# Antibody Fv variants against a Bacillota 3D domain-containing protein

The starting design was an antibody Fv that sat mainly on the loops of its target, a 3D domain-containing protein from Bacillota. All structures and binding outcomes here were predicted computationally, and none was measured.

Target: MKTSSSGSGEQSNGRHLKVVATGYSLIGDSQGSDGDPLTATGTYPATGRTIAVDPNVIPLGSTVYIPALGGSFKAEDTGGAIDGNHIDVYMANGDIARQWGRKTLDIYVQ

Starting design: VH: EVQLVESGGGLVQPGGSLRLSCAASGFTISNYGMNWVRQAPGKGLEWVGQIFAGPEDGTTHYAESVKGRFTISRDDSKNSLYLQMNSLKTEDTAVYYCARKDGHGEPVQYWGQGTTVTVSS VL: DIVMTQTPLSLSVTPGQPASISCKSSQSLLVPIGMTVLNWVLQKPGQSPQRLIYEVAKRASGVPDRFSGSGSGTDFTLKISRVEAEDVGVYYCMQGLLPKTFGQGTKLEIK

Predicted structure:
């Protein structure tokens, strides 16, 4: 329980990582899932919530604050190309994911 | 390299119990969903059940034919998947495979070589 | 449980000729997010199963382009444009919803 989380600054008190971030989607993305609509942890993915991670770096189930994206996300998924300091952010469709591209972001694993 | 090795098969009488193991190497087993699939002699493939990845690893799903009798679990310290089989029936006679659920965009699916369970008087 | 019905259950094909396998599901395999959860698996003689096709038409790594998948809703097809000797084995369709289910299998032989 944390009243210290009342402002944007308190969300930066987790373990800091600098990661490469990409986007993905189950909709219109040629790199879609392996024919299973559920994430590695058994959820349906959602924009604004789901990221895929390397679990050796960011434990599955973690809450991850991403200042550049204005909020917190859940480490719910994995992917074959998601290794090390790399996250894949779930997006509404493949066009949005491709246009978003590849970025280096600061994240905070809480 | 990713490998999955099943063990623990054998001969058991109807009504008996047996625990199968699936030892994983080349990856951390709790980071992936895992499946059990079986194949009766001369028959097709039948999905048995699965367990999801992550620290919320109590979530399992089973085929109706085994529900209530079989239990899937993991031991992360041994990097191993288990299938506890209780109240065994002759219909459970099969080769049992473990298989890793792929992450998104993963083109390769990994299966073990199988372990044989025979349920017979 | 979703029932997966394959036809034919056995095929005998002259090398170099096409082959086609049908798979019908008892319910639509289209999930609300727009994904169709249909896979094809091959088990070659004496081997563990291996995935050929996922998401109806996507080839798994290392699968030759002579294999193609198609279909929608409840009706799906696997085609081999030119059968080769190495293609012998049993082909299964499999749906990826829970609980997962396989078709009966189609045994492909060379005549």
């Amino acid at each position: 329980m944390k009243t210290s989380s009342s402002g944007s600054g308190e969300q930066s008190n987790g373990r800091h990582l600098k990661v490469v971030a990409t986007g993905y989607s189950l909709i219109g993305d040629s790199q879609g899932s392996d024919g299973d609509p559920l994430t590695a942890t058994g959820t349906y993915p959602a924009t604004g919530r789901t990221i895929a991670v390397d679990p050796n770096v960011i434990p599955l189930g973690s809450t991850v604050y991403i200042p550049a994206l204005g909020g917190s996300f859940k480490a719910e998924d994995t992917g074959g190309a998601i290794d090390g300091n790399h996250i894949d952010v779930y997006m509404a469709n493949g066009d949005i994911a491709r246009q978003w591209g590849r970025k280096t972001l600061d994240i905070y694993v809480q | 390299e990713v490998q999955l090795v099943e063990s623990g098969g054998g001969l058991v009488q109807p009504g008996g119990s047996l625990r199968l193991s699936c030892a994983a190497s080349g990856f951390t087993i709790s980071n992936y969903g895992m499946n059990w699939v079986r194949q009766a002699p001369g028959k097709g493939l039948e999905w048995v059940g699965q367990i999801f990845a992550g620290p919320e690893d109590g979530t399992t799903h089973y085929a109706e034919s085994v529900k209530g009798r079989f239990t899937i679990s993991r031991d992360d310290s041994k990097n191993s998947l288990y299938l506890q089989m209780n109240s065994l029936k002759t219909e459970d006679t099969a080769v049992y495979y473990c298989a890793r659920k792929d992450g998104h965009g993963e083109p390769v699916q990994y299966w073990g070589q199988g372990t044989t369970v025979t349920v017979s008087s | 449980d979703i029932v997966m019905t394959q036809t034919p259950l056995s095929l005998s094909v002259t090398p170099g000729q096409p082959a086609s396998i049908s798979c019908k599901s008892s319910q639509s395999l289209l999930v609300p997010i727009g994904m169709t959860v249909l896979n094809w698996v091959l088990q070659k003689p004496g081997q563990s199963p291996q995935r050929l096709i996922y998401e109806v038409a996507k080839r798994a790594s290392g699968v030759p382009d002579r294999f193609s998948g198609s279909g929608s809703g409840t009706d799906f097809t696997l085609k081999i444009s030119r059968v080769e000797a190495e293609d012998v084995g049993v082909y299964y369709c499999m749906q990826g919803l829970l609980p997962k289910t396989f078709g009966q299998g189609t045994k492909l032989e060379i005549k």

HC and LC mark the binder's heavy and light chains, each numbered sequentially. HC Phe52 and Ala53 lay along the target's Leu38 to Gly42 stretch, and HC His104 reached target Tyr24 and Asp88. HC Lys101 and LC Lys100 formed salt bridges with target Asp36, while nonpolar CDR-L1 side chains covered target Leu26 and Pro37.

## 1. HC N31F and HC G58A

HC Asn31, in CDR-H1, touched target Pro55, while HC Gly58, in CDR-H2, had no consistent target contact. The variant carrying N31F and G58A was predicted to bind more strongly than the starting design, and both changes were carried forward.

HC Phe31 lay against target Pro55 and Asn56, HC Ala58 gained no partner, and HC Glu106 lost a hydrogen bond to the target Gly80 backbone. An aromatic ring against proline was a plausible source of the gain, but neither change was tested alone.

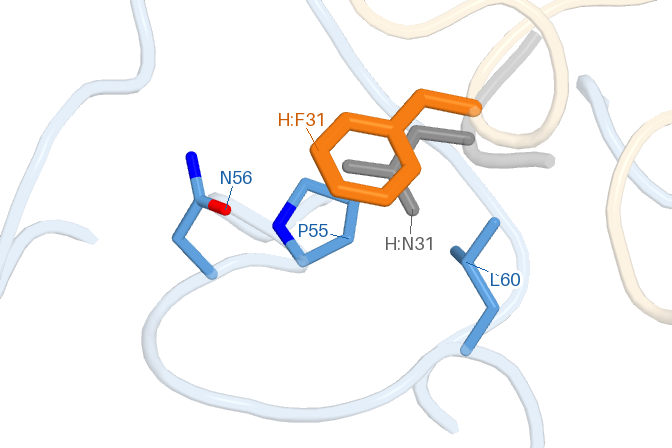
HC N31F, with the old side chain gray, the new one orange, and target Pro55, Asn56 and Leu60 blue. Each close-up shows one of several predicted models, with close polar atoms joined by dashes; the text follows the consensus of the predictions, so the two can differ.

## 2. HC F52L and HC D102H

HC Phe52, in CDR-H2, covered target Leu38, Thr41 and Gly42. HC Asp102, in CDR-H3, sat against the similarly charged target Asp34. Modeled together, F52L and D102H appeared to impair binding relative to the best design so far, and were dropped.

HC Leu52 reached only target Gly42, HC His102 still touched target Asp34, and HC His104 lost its backbone hydrogen bond with target Thr78. Either reduced packing or a bulkier residue disturbing CDR-H3 could have been responsible.

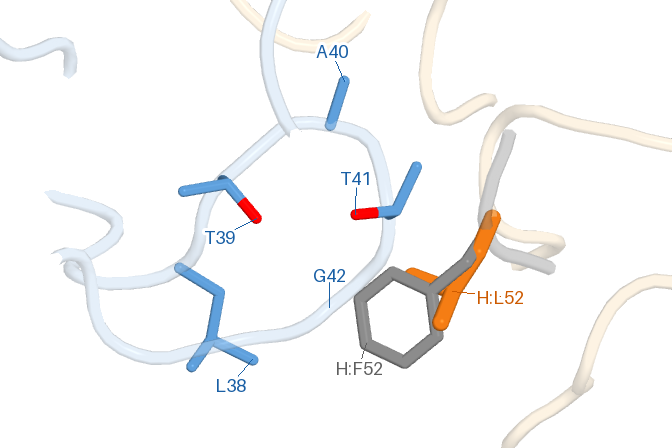
HC F52L beside target residues Leu38 through Gly42.

## 3. HC D102N

HC Asp102 still held its carboxylate close to target Asp34. The predicted effect of D102N was to strengthen binding, and this variant became the best design so far.

HC Asn102 kept the contact with target Asp34. Asparagine is about the size of aspartate but neutral, so it probably relieved charge repulsion while preserving the fit, which the larger histidine may not have done.

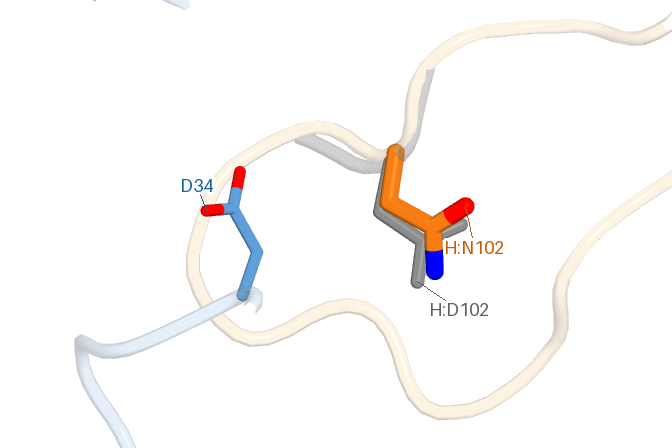
HC D102N beside target Asp34.

## 4. LC V37I

LC Val37, in CDR-L1, rested against target Pro37. The V37I variant's predicted binding was on par with that of the best design so far, and valine stayed.

LC Ile37 touched target Gly35 as well as Pro37. HC Gly105 gained a backbone hydrogen bond with target Gly32, while LC Met35 lost contact with target Asp36. The extra carbon seemed to fit without a net benefit.

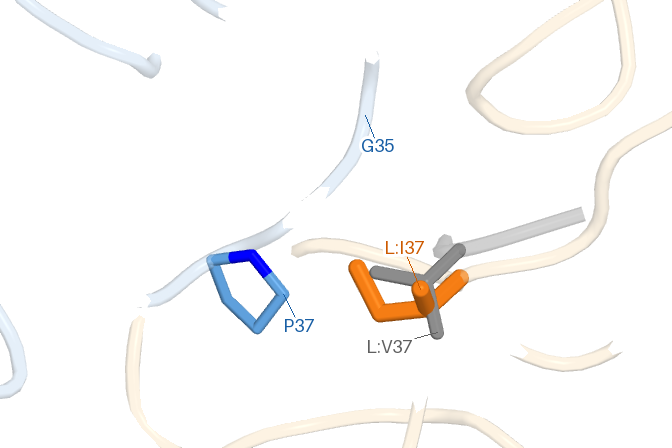
LC V37I with target Gly35 and Pro37.

## 5. HC F52S and HC H104L

HC Phe52 covered target Leu38, Thr41 and Gly42. HC His104, in CDR-H3, touched target Tyr24, Gly32 and Gly79 and hydrogen-bonded to Asp88 and the Thr78 backbone. When modeled, F52S with H104L appeared to leave binding unaffected, and neither was kept.

HC Ser52 touched only target Thr41. HC Leu104 lost the bond to target Asp88 but met Tyr24, Gly32, Asp77 and Thr78, with backbone hydrogen bonds to Thr78 and Gly80. HC Phe31 and Glu106 gained hydrogen bonds to target Thr78 and Gly80, respectively. These gains may have offset the loss of the phenyl ring, or both changes may simply have been tolerated.

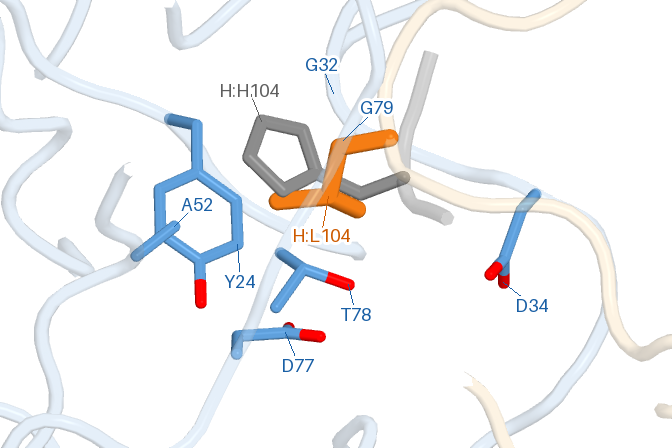
HC H104L among target Tyr24, Gly32, Asp77, Thr78 and Gly79.

## 6. HC F52Y and HC G105D

HC Phe52 lay on target Leu38, Thr41 and Gly42, and HC Gly105, in CDR-H3, only grazed target Gln31, Gly32 and Ser33. What F52Y and G105D did to predicted binding was weaken it, so both were dropped.

HC Tyr52 kept the phenylalanine's contacts, while HC Asp105 brushed target Gln31, Ser33, Asp34 and Ala81. A new negative charge near target Asp34, or the loss of glycine's flexibility, could explain the result, although the tyrosine hydroxyl could not be ruled out.

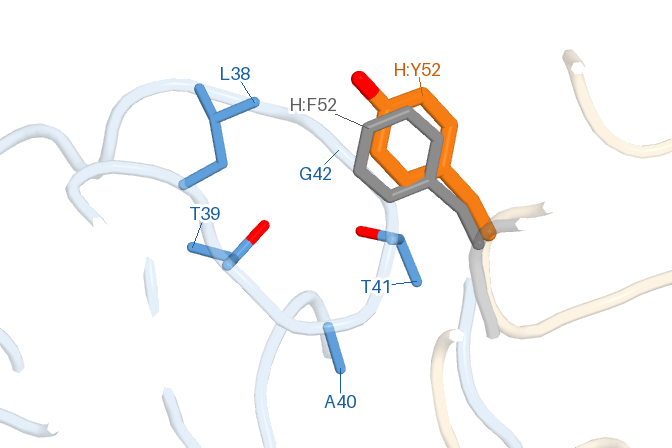
HC F52Y beside target residues Leu38 through Gly42.

## 7. LC V31T

LC Val31, in CDR-L1, contacted target Pro37. Computed binding for the V31T variant matched that of the best design so far, and the change was not retained.

LC Thr31 kept that contact, and LC Ile33 added contacts with target Pro37 and Tyr44. Threonine shares valine's branched shape, which probably let it fill the same space.

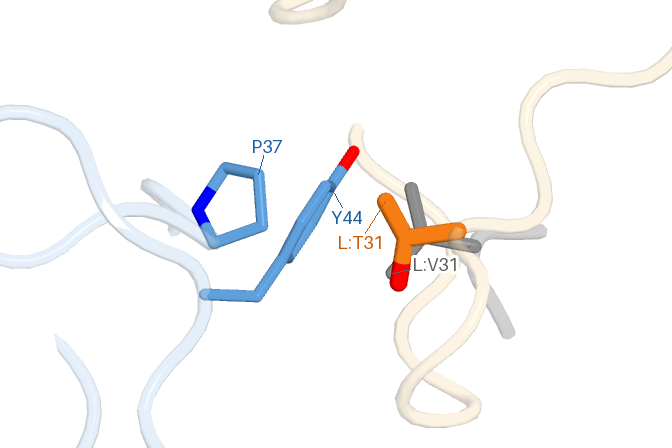
LC V31T with target Pro37 and Tyr44.

## 8. LC G96M

LC Gly96, in CDR-L3, made only glancing contact with target Pro37. In the model, G96M appeared to enhance binding, and it was carried forward.

LC Met96 lay against target Gly35 and Asp36. LC Asn39 replaced LC Arg51 in hydrogen-bonding to the target Asp34 backbone, while LC Met35 lost contact with target Asp36 and LC Tyr54 with target Asp34. The long, flexible methionine probably filled space that glycine had left empty beside this loop.

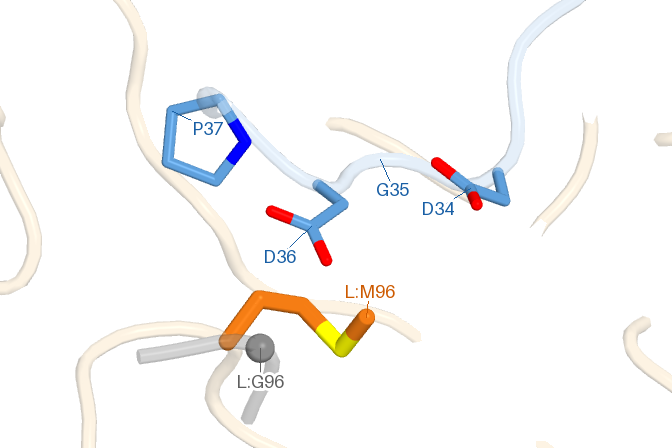
LC G96M beside target residues Asp34 through Pro37.

## 9. LC M35Q

LC Met35, in CDR-L1, spanned target Leu26 and Pro37. The computed effect of M35Q was to leave binding as it was, so methionine stayed.

LC Gln35 kept target Leu26 and exchanged Pro37 for Ile27, while HC Glu106 lost contact with target Gly79. A polar side chain of similar length apparently served about as well.

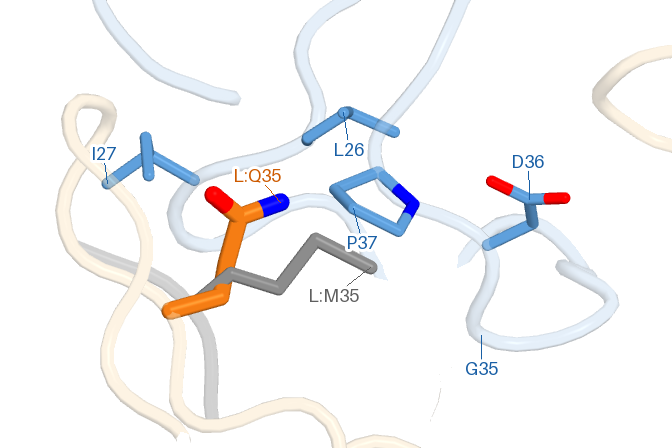
LC M35Q near target Leu26, Ile27 and Pro37.

## 10. HC Y32K and HC E106N

HC Tyr32, in CDR-H1, skimmed target Thr78, and HC Glu106, in CDR-H3, lay on target Gly79 and Gly80. The variant with Y32K and E106N was predicted to bind about as well as the best design so far, and was not adopted.

HC Lys32 only brushed target Thr78 and Gly79, as HC Asn106 did target Gly80. The backbone hydrogen bond to target Thr78 passed from HC His104 to HC Phe31. HC His104 also met target Gly32, and HC Gly105 bonded to the target Gln31 backbone. Neither original side chain seemed essential.

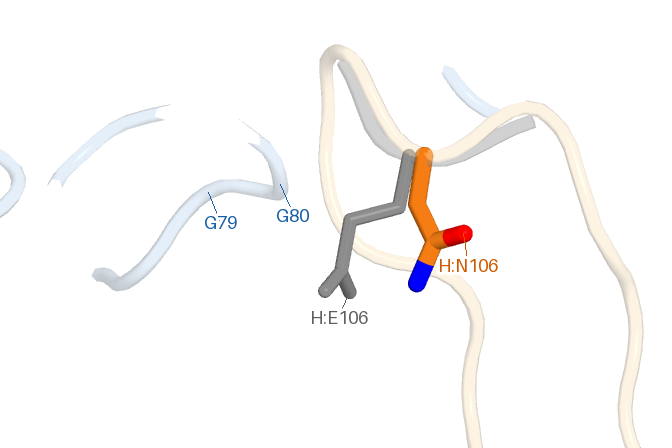
HC E106N beside target Gly79 and Gly80.

## 11. HC H104G

In the best design so far, HC His104 touched target Tyr24 and made backbone hydrogen bonds with Thr78 and Gly80. Modeled alone, H104G appeared to leave binding unaffected, and histidine was retained.

HC Gly104 kept only the bond to target Thr78, and HC Glu106 lost contact with target Gly79. New hydrogen bonds joined HC Phe31 to target Thr78 and LC Lys58 to target Gly28 and Ser30. Together with the leucine variant, this suggested that the backbone mattered more here than the side chain.

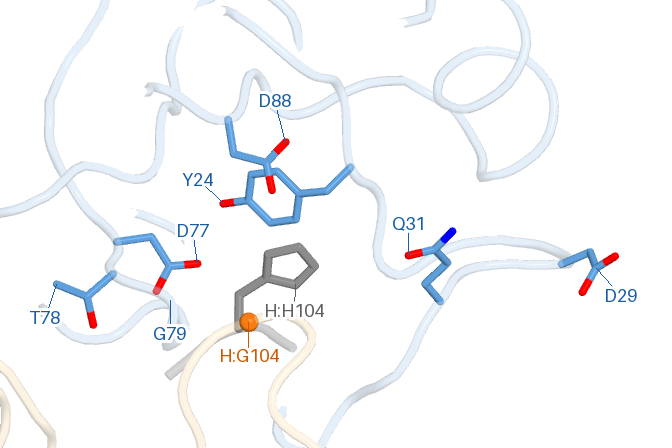
HC H104G among target Tyr24, Thr78, Gly79 and Asp88.

## 12. HC F31Y

HC Phe31 lay against target Pro55 and Asn56. F31Y left predicted binding where it was, and phenylalanine stayed.

HC Tyr31 touched the same residues, while HC Glu106 lost contact with target Gly79. The shared aromatic ring probably did the packing, with little added by the hydroxyl.

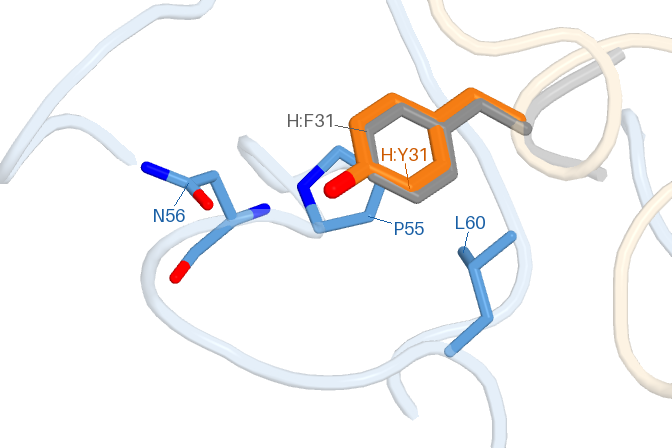
HC F31Y with target Pro55, Asn56 and Leu60.

## 13. LC V31K

LC Val31 now touched both Pro37 and Tyr44 of the target. The V31K variant's modeled binding was level with that of the best design so far, and the change was set aside.

LC Lys31 kept only target Tyr44, but LC Ile33 reached target Ile27, and HC Phe31 and Gly105 gained backbone hydrogen bonds with target Thr78 and Gln31, respectively. With threonine also tolerated, the position seemed undemanding.

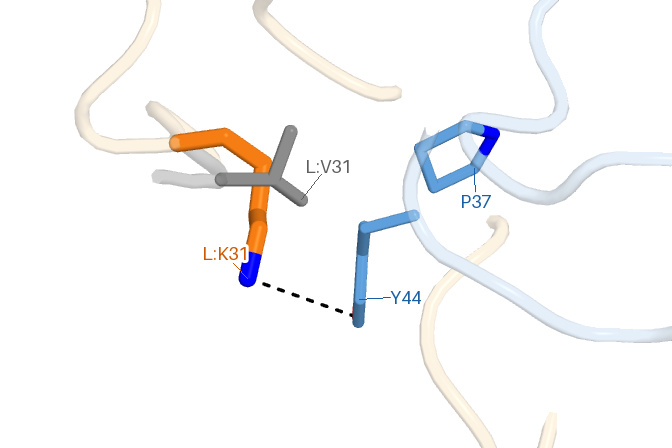
LC V31K with target Pro37 and Tyr44.

## 14. HC S30D

HC Ser30, in CDR-H1, scarcely reached target Leu60. When modeled, S30D appeared to make no difference to binding, and it was not kept.

HC Asp30 likewise only grazed target Leu60. The added charge probably sat too far out on the rim to matter.

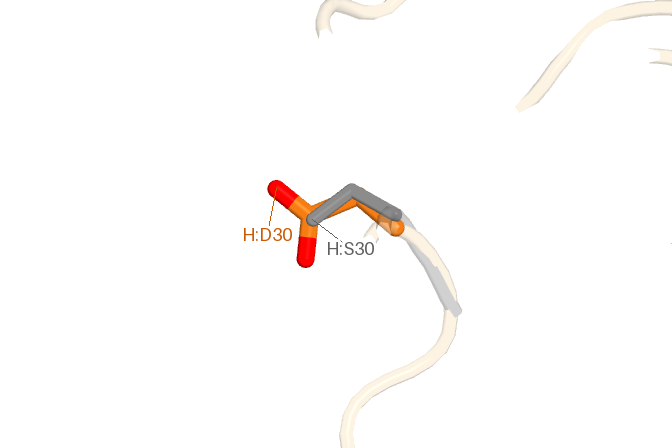
HC S30D, with no target residue close enough to be drawn.

## The resulting design and its interface

The best design overall was variant 8, which carried HC N31F, G58A and D102N together with LC G96M. It was predicted to bind far better than the starting design, and its interface was modeled with confidence.

Final design: VH: EVQLVESGGGLVQPGGSLRLSCAASGFTISFYGMNWVRQAPGKGLEWVGQIFAGPEDATTHYAESVKGRFTISRDDSKNSLYLQMNSLKTEDTAVYYCARKNGHGEPVQYWGQGTTVTVSS VL: DIVMTQTPLSLSVTPGQPASISCKSSQSLLVPIGMTVLNWVLQKPGQSPQRLIYEVAKRASGVPDRFSGSGSGTDFTLKISRVEAEDVGVYYCMQMLLPKTFGQGTKLEIK

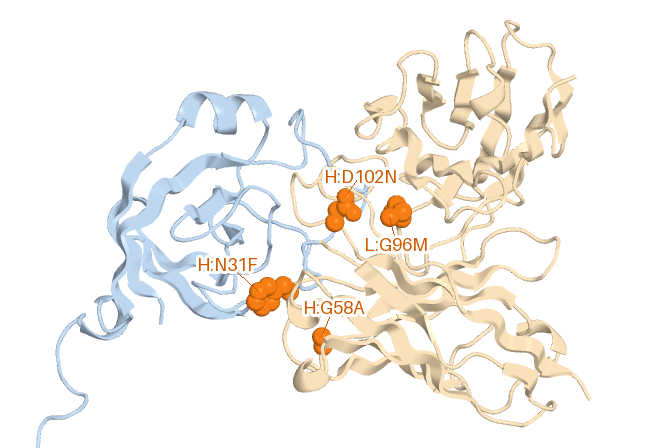
The whole final complex, with the target pale blue, the binder pale orange, and side chains that differ from the start as orange spheres.

The predictions favored a close fit around the target's acidic Asp34 to Pro37 loop. That meant a neutral amide at HC 102 against target Asp34 and methionine at LC 96 against target Gly35 and Asp36, each supported by a single change. HC Lys101 and LC Lys100 also met target Asp36, though neither was varied.

Elsewhere, the favored design had an aromatic ring at HC 31 over target Pro55 and Asn56, and phenylalanine at HC 52 over target Leu38, Thr41 and Gly42, although neither ring's contribution was isolated. HC 104 supplied backbone hydrogen bonds and accepted very different residues. The CDR-L1 patch over target Leu26, Pro37 and Tyr44 also tolerated every change tried.

The main things to avoid, on these predictions, were negative charge near target Asp34 and unfilled space beside target Gly35 and Asp36.